# Mutating a minibinder against a Wzt C-terminal domain

The target is a bacterial Wzt C-terminal domain-containing protein.

Target sequence: MDIQIAALCDAATDSHGKLNILGTFDTINAGQLPAVHPQCSIALRLVFNKMEEGHKELKLTFVDEDGKLVMPSIDIPVDVQVPDDTSFISRNFIINIQQLRFERAGHFGIDIALAGHHVGSIPLLVRHTAAAQPPQDA

Starting binder: GQKVYPIEEIELPNEKIRIPAVEDDDGNTALITITEERTLEDGRLYIPYIVNVLVGFDVEPYKQ

Computed backbone of the complex, before any changes:
Amino acid sequence: MDIQIAALCDAATDSHGKLNILGTFDTINAGQLPAVHPQCSIALRLVFNKMEEGHKELKLTFVDEDGKLVMPSIDIPVDVQVPDDTSFISRNFIINIQQLRFERAGHFGIDIALAGHHVGSIPLLVRHTAAAQPPQDA
Amino acid sequence: GQKVYPIEEIELPNEKIRIPAVEDDDGNTALITITEERTLEDGRLYIPYIVNVLVGFDVEPYKQ
Repeated sequence: MDIQIAALCDAATDSHGKLNILGTFDTINAGQLPAVHPQCSIALRLVFNKMEEGHKELKLTFVDEDGKLVMPSIDIPVDVQVPDDTSFISRNFIINIQQLRFERAGHFGIDIALAGHHVGSIPLLVRHTAAAQPPQDA
Repeated sequence: GQKVYPIEEIELPNEKIRIPAVEDDDGNTALITITEERTLEDGRLYIPYIVNVLVGFDVEPYKQ
């Protein structure tokens, strides 16, 4: 299995197997903490071969620096079927997250596991803007 | 250790919808609606997964 696309973004859509991704990002600037991020999306495109047919569990785990969950794990049952006329199949996933809450600034991550095996991650930095000061001019 | 409270499961000709409410061991809650769409395009079946997560969903009404 190959991860072709894994991104945190403002929004995503699927148009008959074509994944549209709007505004990928890796940083959230919060004016105060705790912060609520009203809406974001995770866009995934996974590529499977014939050897990988069957039922699988895709697990997304959103964690802080200490490995503590920011939200419940997302468990997606995936049925992989590769037609006889192709050597691979692609599966698109759009995960829309509402009311994402951050208690602290820091380094977060979305860990991606398939069938119990870690396959990738998406980084996120949350900054407290009141903690960031511009350099002072001489 | 994640507790799952199934609210609804709907199977339609062109989609399957699963609606679990979830609570983890740390007390985080969410509603996680999973839609599997079936689309035929040029003789090829496309099955995108659309997942909608509402963080902080109240799970108490669904406990027995």

All structures and outcomes here are model predictions, and experiments might show something different.

## 1. P48T+N52D

P48T+N52D is predicted to boost binding and becomes the parent. Both positions lie on the binder's fourth strand, which pairs with a target strand. P48 only rested against target D14, whereas threonine also hydrogen bonds to it and reaches target N92. D52 preserves the asparagine's hydrogen bond to target N96. The new hydroxyl is a plausible source of the gain, though neither mutation is tested alone.

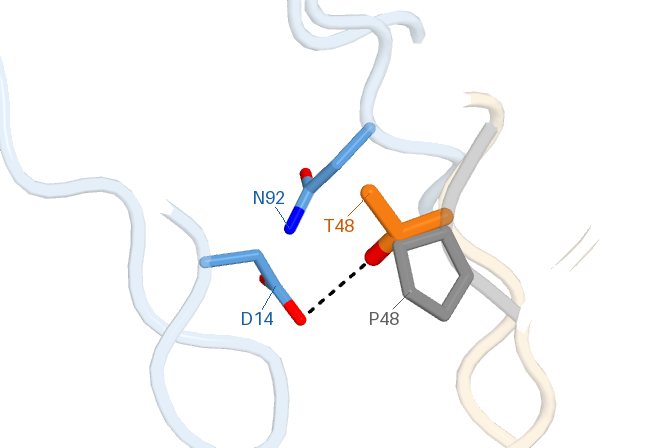
P48T beside target D14 and N92, with the old side chain gray, the new one orange and target residues blue. These views use one predicted model apiece and draw its polar contacts as dashes; the description keeps to bonds found in a majority of the models.

## 2. I34N+I47L

I34N+I47L ranks far lower, so the parent stays. On the third strand, I34 grazed target D75 and P77, and asparagine makes no lasting contact. L47 keeps the isoleucine's contacts with target R91 and N92. Elsewhere, the binder gains some contacts but loses others, including those with target I74 and H16. Both mutations remove β-branched residues, which suit strands, so the cost may be structural.

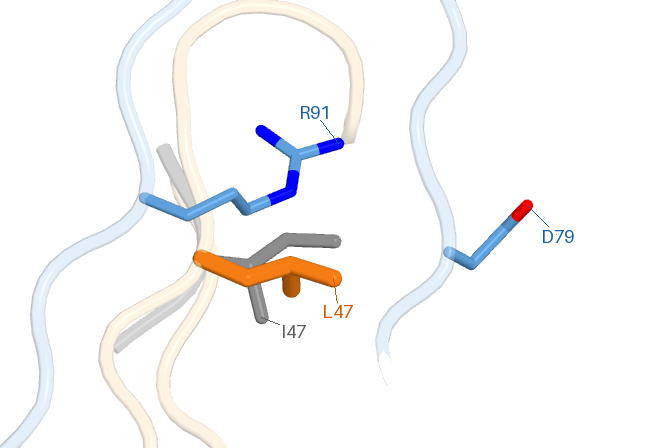
I47L with target D79 and R91.

## 3. Y49T+V55P

Y49T+V55P is predicted to be beneficial and is carried forward. Threonine gives up the tyrosine's contacts with target I76, V78, D79 and R91, retaining F93 and the backbone pairing with N92 and I94. At the strand's end, proline, which lacks an amide hydrogen, loses the valine's pairing with target Q98 and only brushes M71 and Q99. These losses do not explain the improvement.

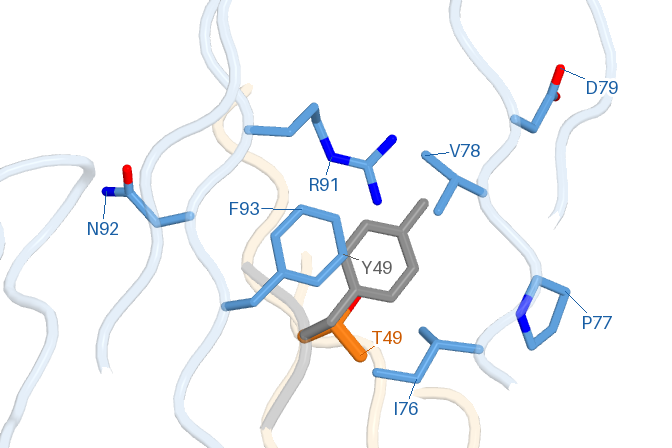
Y49T among target I76, P77, V78, D79, R91, N92 and F93.

## 4. Q2N+E41D

Q2N+E41D is predicted to be neutral, and the parent is kept. In the binder's N-terminal loop, the shorter asparagine still hydrogen bonds to target S73 but no longer to D75. On the third strand, D41 loses the glutamate's hold on target H16. Both lost interactions appear dispensable.

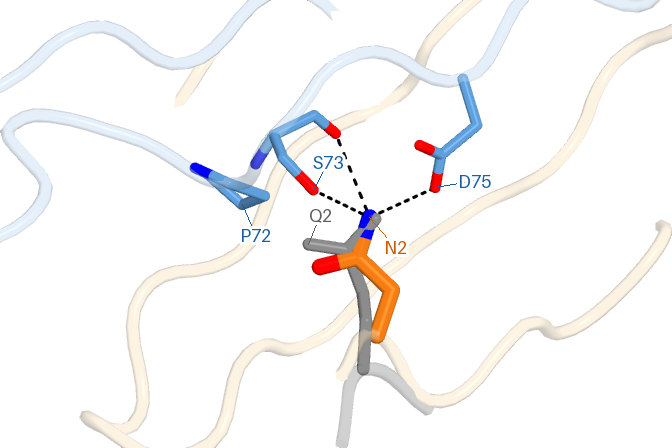
Q2N near target P72, S73 and D75.

## 5. N28M+I47H

Predicted binding is much weaker with N28M+I47H, which is dropped. Methionine lies against target L69, M71 and P72, but cannot reproduce the asparagine's hydrogen bond to the L69 backbone. H47 adds hydrogen bonds to target R91 and N92, while binder E37 ends up near the like-charged target D14. That repulsion could contribute, as could the loss of isoleucine at 47, shared with variant 2.

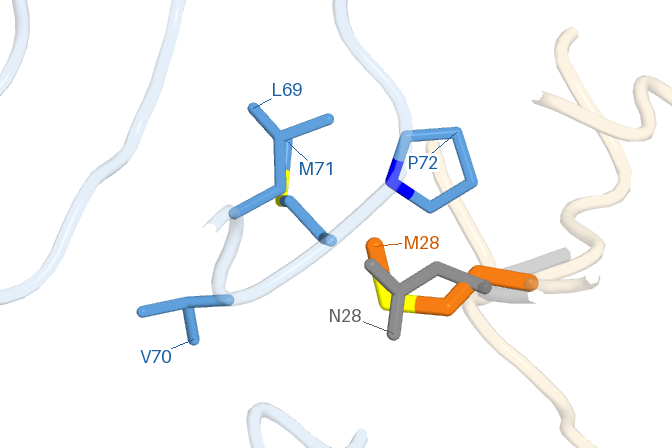
N28M alongside target L69, V70, M71 and P72.

## 6. E41T+T48Y

E41T+T48Y ranks far below the parent and is discarded. In the parent, E41 hydrogen bonds to target H16, and T48 sits against target D14 and N92. The variant cannot be placed reliably, so its contacts are unknown. Since variant 4 tolerated losing the H16 interaction, the bulky tyrosine is the likelier cause.

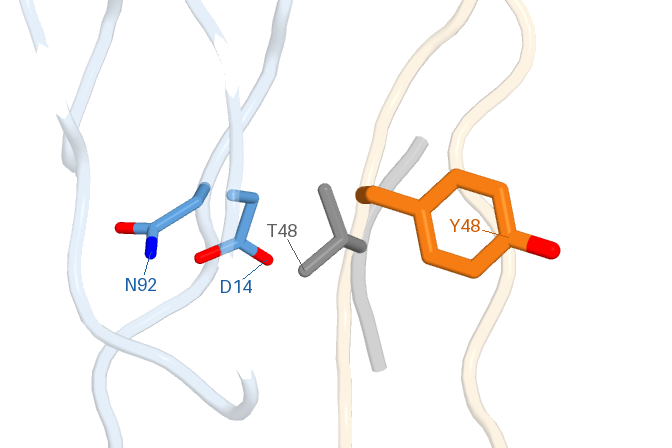
T48Y with target D14 and N92, the variant superimposed on the parent's pose.

## 7. R18K+V51R

R18K+V51R is predicted to be strongly deleterious, leaving the parent in place. Again, no dependable binding geometry emerges. R18, on the second strand, only skimmed target P77, but V51 nestled against target I76 and I95. Pushing a long, charged arginine into that hydrophobic patch is probably the larger problem.

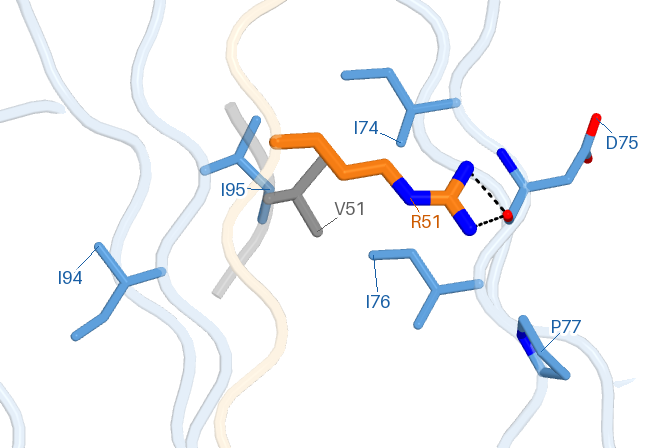
V51R with target I74, D75, I76, P77, I94 and I95.

## 8. P20M+T35R

P20M+T35R ranks higher and becomes the new parent. Neither position, on the second and third strands respectively, steadily touches the target before or after. Elsewhere, binder I50, L54 and P55 gain contacts with target I94, Q99 and M71, while binder Q2 and I32 lose some. The effect is presumably indirect, perhaps because removing a proline makes the binder's sheet more regular.

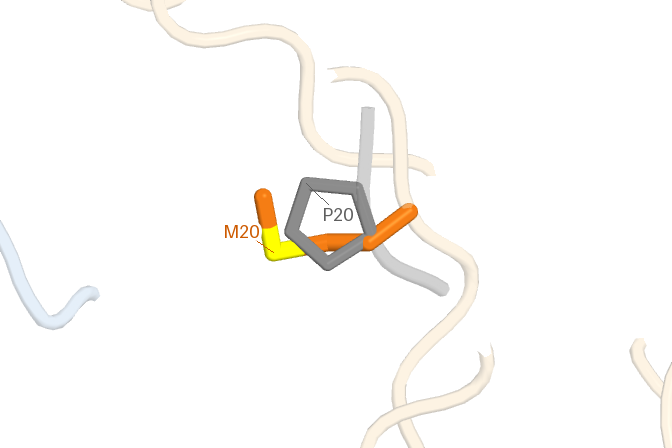
P20M, with no target residue close enough to draw.

## 9. T49N+V51F

T49N+V51F is predicted to diminish binding and is set aside. N49 keeps the threonine's contacts and adds a hydrogen bond to target R91. F51 extends beyond target I76 and I95 to I74, but binder V53 loses target I97. The ring may crowd the patch, or asparagine may support the strand less well than threonine.

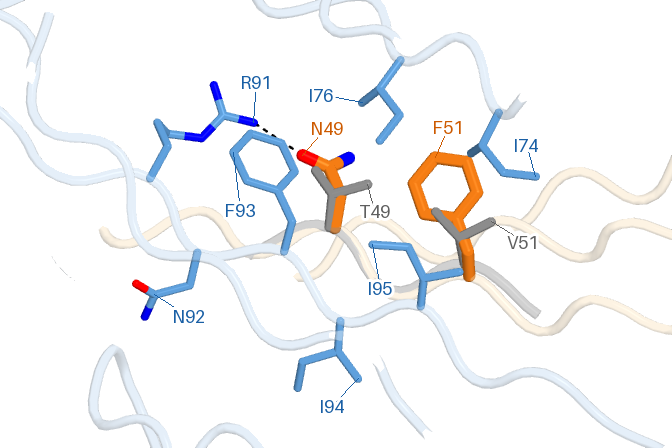
V51F and T49N with target I74, I76, R91, N92, F93, I94 and I95.

## 10. I50L+L54I

I50L+L54I ranks level with the parent, which stays. L50 makes only glancing contact with target I94, where isoleucine sat snugly, and I54 keeps target Q98 but loses Q99. These fourth-strand positions seem tolerant of small changes in hydrophobic shape.

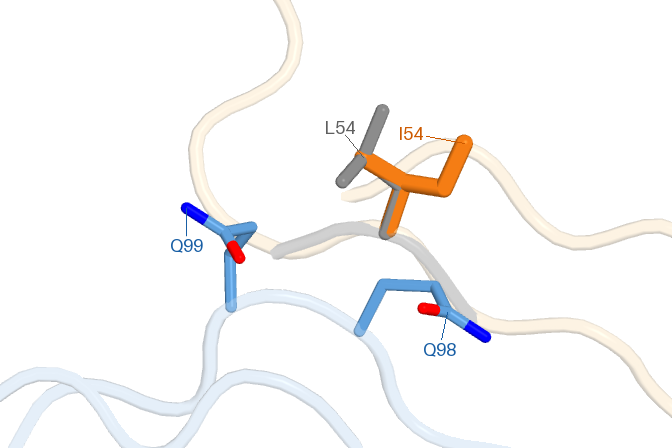
L54I next to target Q98 and Q99.

## 11. R18E+I32V

Predicted binding is essentially unchanged by R18E+I32V, and it is not adopted. Glutamate loses the arginine's contact with target P77, while V32, on the third strand, remains as marginal against target I74 as isoleucine was. Tolerance of a charge reversal at 18 strengthens the suspicion that V51R caused the drop in variant 7.

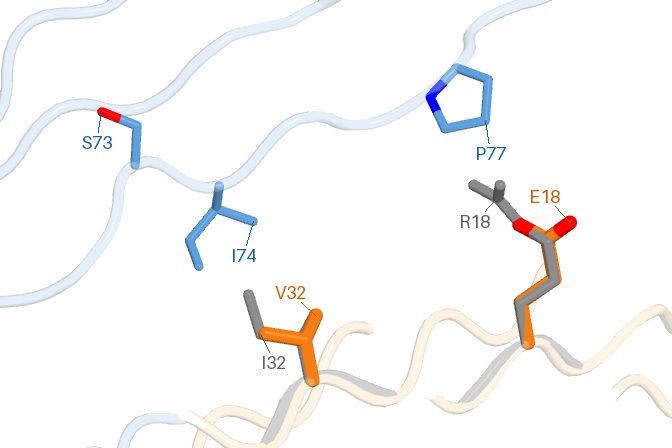
I32V and R18E near target S73, I74 and P77.

## 12. I34M+Y46F

I34M+Y46F is predicted to be neutral, so the parent remains. The longer methionine settles against target I76 and P77, where isoleucine made only faint contact, without any net benefit. On the fourth strand, F46 covers target H16 and G17 just as tyrosine did, suggesting that the hydroxyl is unnecessary.

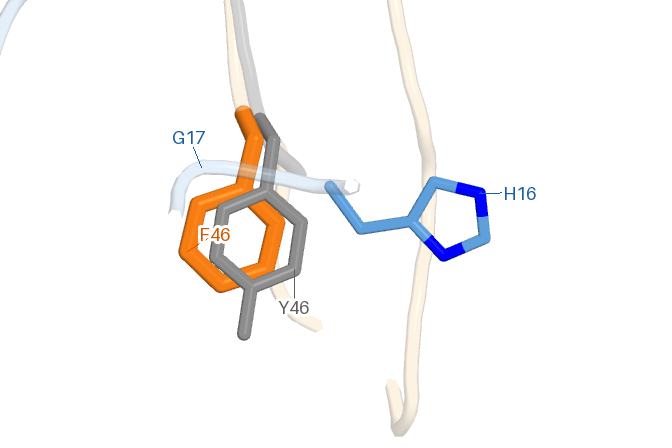
Y46F against target H16 and G17.

## 13. V51A+L54I

V51A+L54I ranks about the same as the parent and is not retained. Alanine loses target I76 but keeps I95 and the backbone pairing with I94 and N96. I54 loses target Q99 and scarcely reaches Q98. Filling the hydrophobic patch at 51 apparently matters less than preserving the strand pairing.

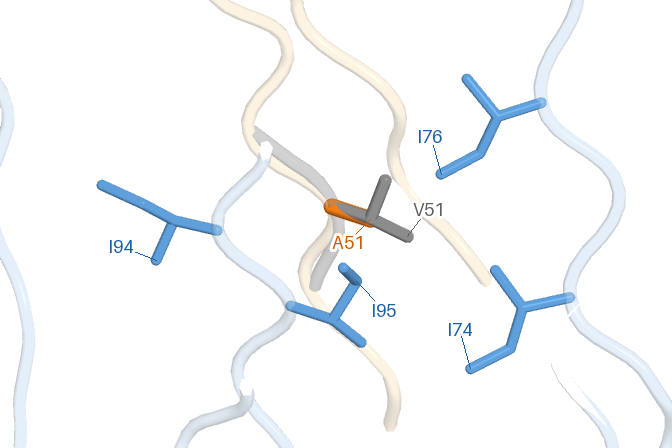
V51A facing target I74, I76, I94 and I95.

## 14. T48I+I50V

T48I+I50V makes no clear difference to predicted binding, and the parent stays. I48 forfeits the hydrogen bond to target D14 but still touches D14 and N92, and now reaches I94 as the smaller V50 withdraws from it. The threonine hydroxyl therefore looks less important than variant 1 suggested.

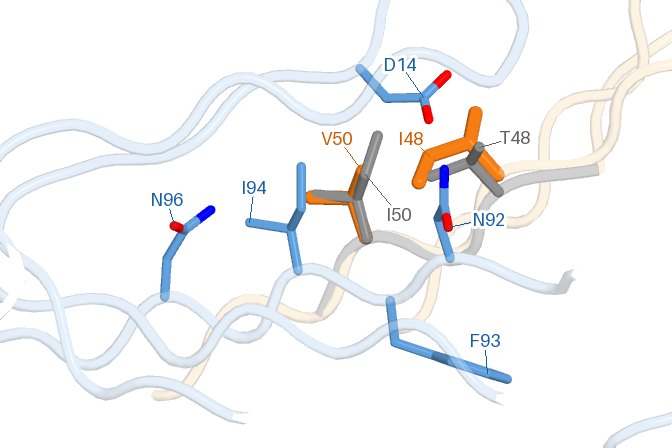
T48I and I50V with target D14, N92, F93, I94 and N96.

## 15. Q2N+T48V

Q2N+T48V is also predicted to be neutral and is left behind. N2 preserves the glutamine's hydrogen bonding to target S73. Valine, nearly threonine's shape, sits against target D14 and N92 without a hydrogen bond. Position 48 seems to favor a compact, β-branched residue, polar or not, over proline or tyrosine.

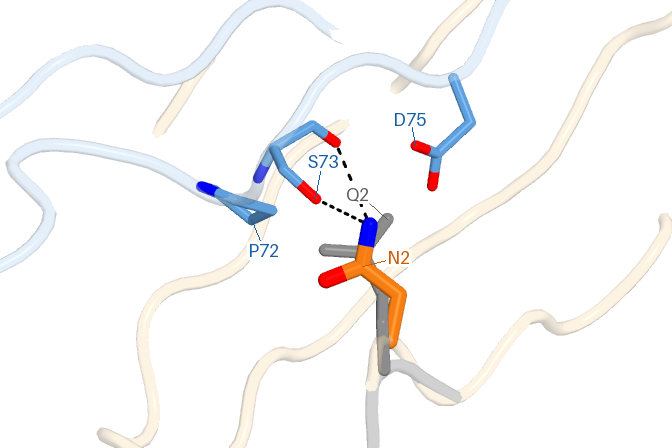
Q2N beside target P72, S73 and D75.

## 16. V51L+P55V

V51L+P55V ranks alongside the parent, which is kept. L51 reproduces the valine's contacts with target I76 and I95. V55 restores backbone pairing with target Q98 and keeps M71, though it loses I97. Since proline can be reverted here without evident cost, Y49T may have driven the gain in variant 3.

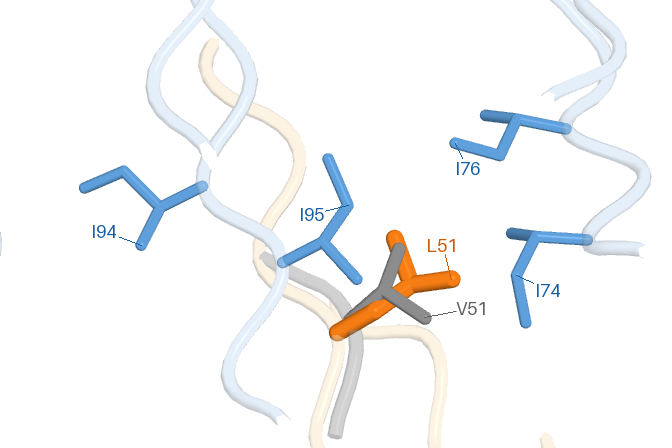
V51L with target I74, I76, I94 and I95.

## 17. A30P+Y46F

A30P+Y46F is predicted to be deleterious and is rejected. P30 still touches target P72, and F46 still covers target H16 and G17. However, binder N28 loses target L69 and M71, and binder E36 loses its salt bridge with target R91. Y46F was tolerated in variant 12, so the likelier cause is proline distorting the third strand.

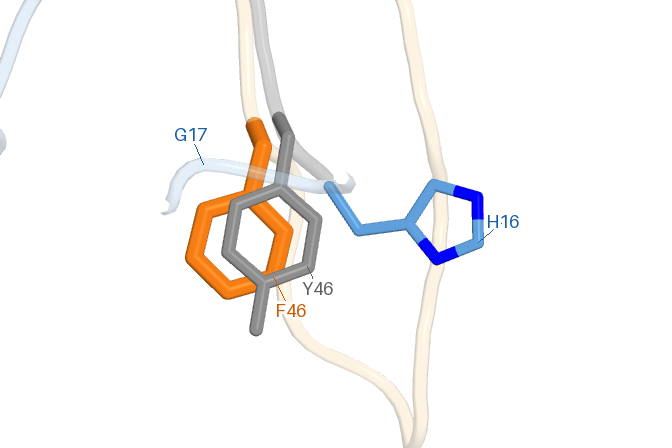
Y46F over target H16 and G17.

The best design overall is variant 8, carrying P48T+N52D+Y49T+V55P+P20M+T35R. It ranks far above the starting binder, and its interface is predicted with confidence.

Final binder: GQKVYPIEEIELPNEKIRIMAVEDDDGNTALITIREERTLEDGRLYITTIVDVLPGFDVEPYKQ

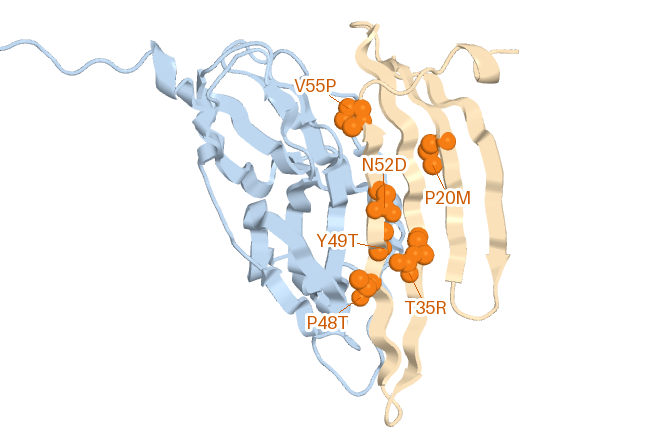
The final complex, with the target pale blue, the binder pale orange and side chains that differ from the start as orange spheres.

## What this target wants from a binder

Above all, the predictions favor extending the target's sheet: binder positions 49, 51 and 53 pair through their backbones with target N92, I94, N96 and Q98. Threonine is favored at 49, against target F93. Position 51 accepts alanine, valine or leucine beside target I95, while variants with phenylalanine or arginine rank lower. V53, never mutated, supplies hydrophobic contact with target M71, I74 and I97.

Along the same strand, the predictions favor an aromatic residue at 46 over target H16 and G17, isoleucine at 47 against target R91, and threonine, valine or isoleucine at 48. Aliphatic residues serve at 50 and 54, and aspartate at 52 hydrogen bonds to target N96.

Binder V22, D24, N28 and A30 form a second patch around target P72, where the predictions favor keeping asparagine at 28 and alanine at 30. Positions 2 and 18 appear more forgiving.

The changes to avoid are bulky rings at 48 or 51, charge at 51, and proline in the middle of a strand. These inferences all come from paired mutations, but they suggest that a well-formed strand counts for more in predicted binding than extra side-chain contacts.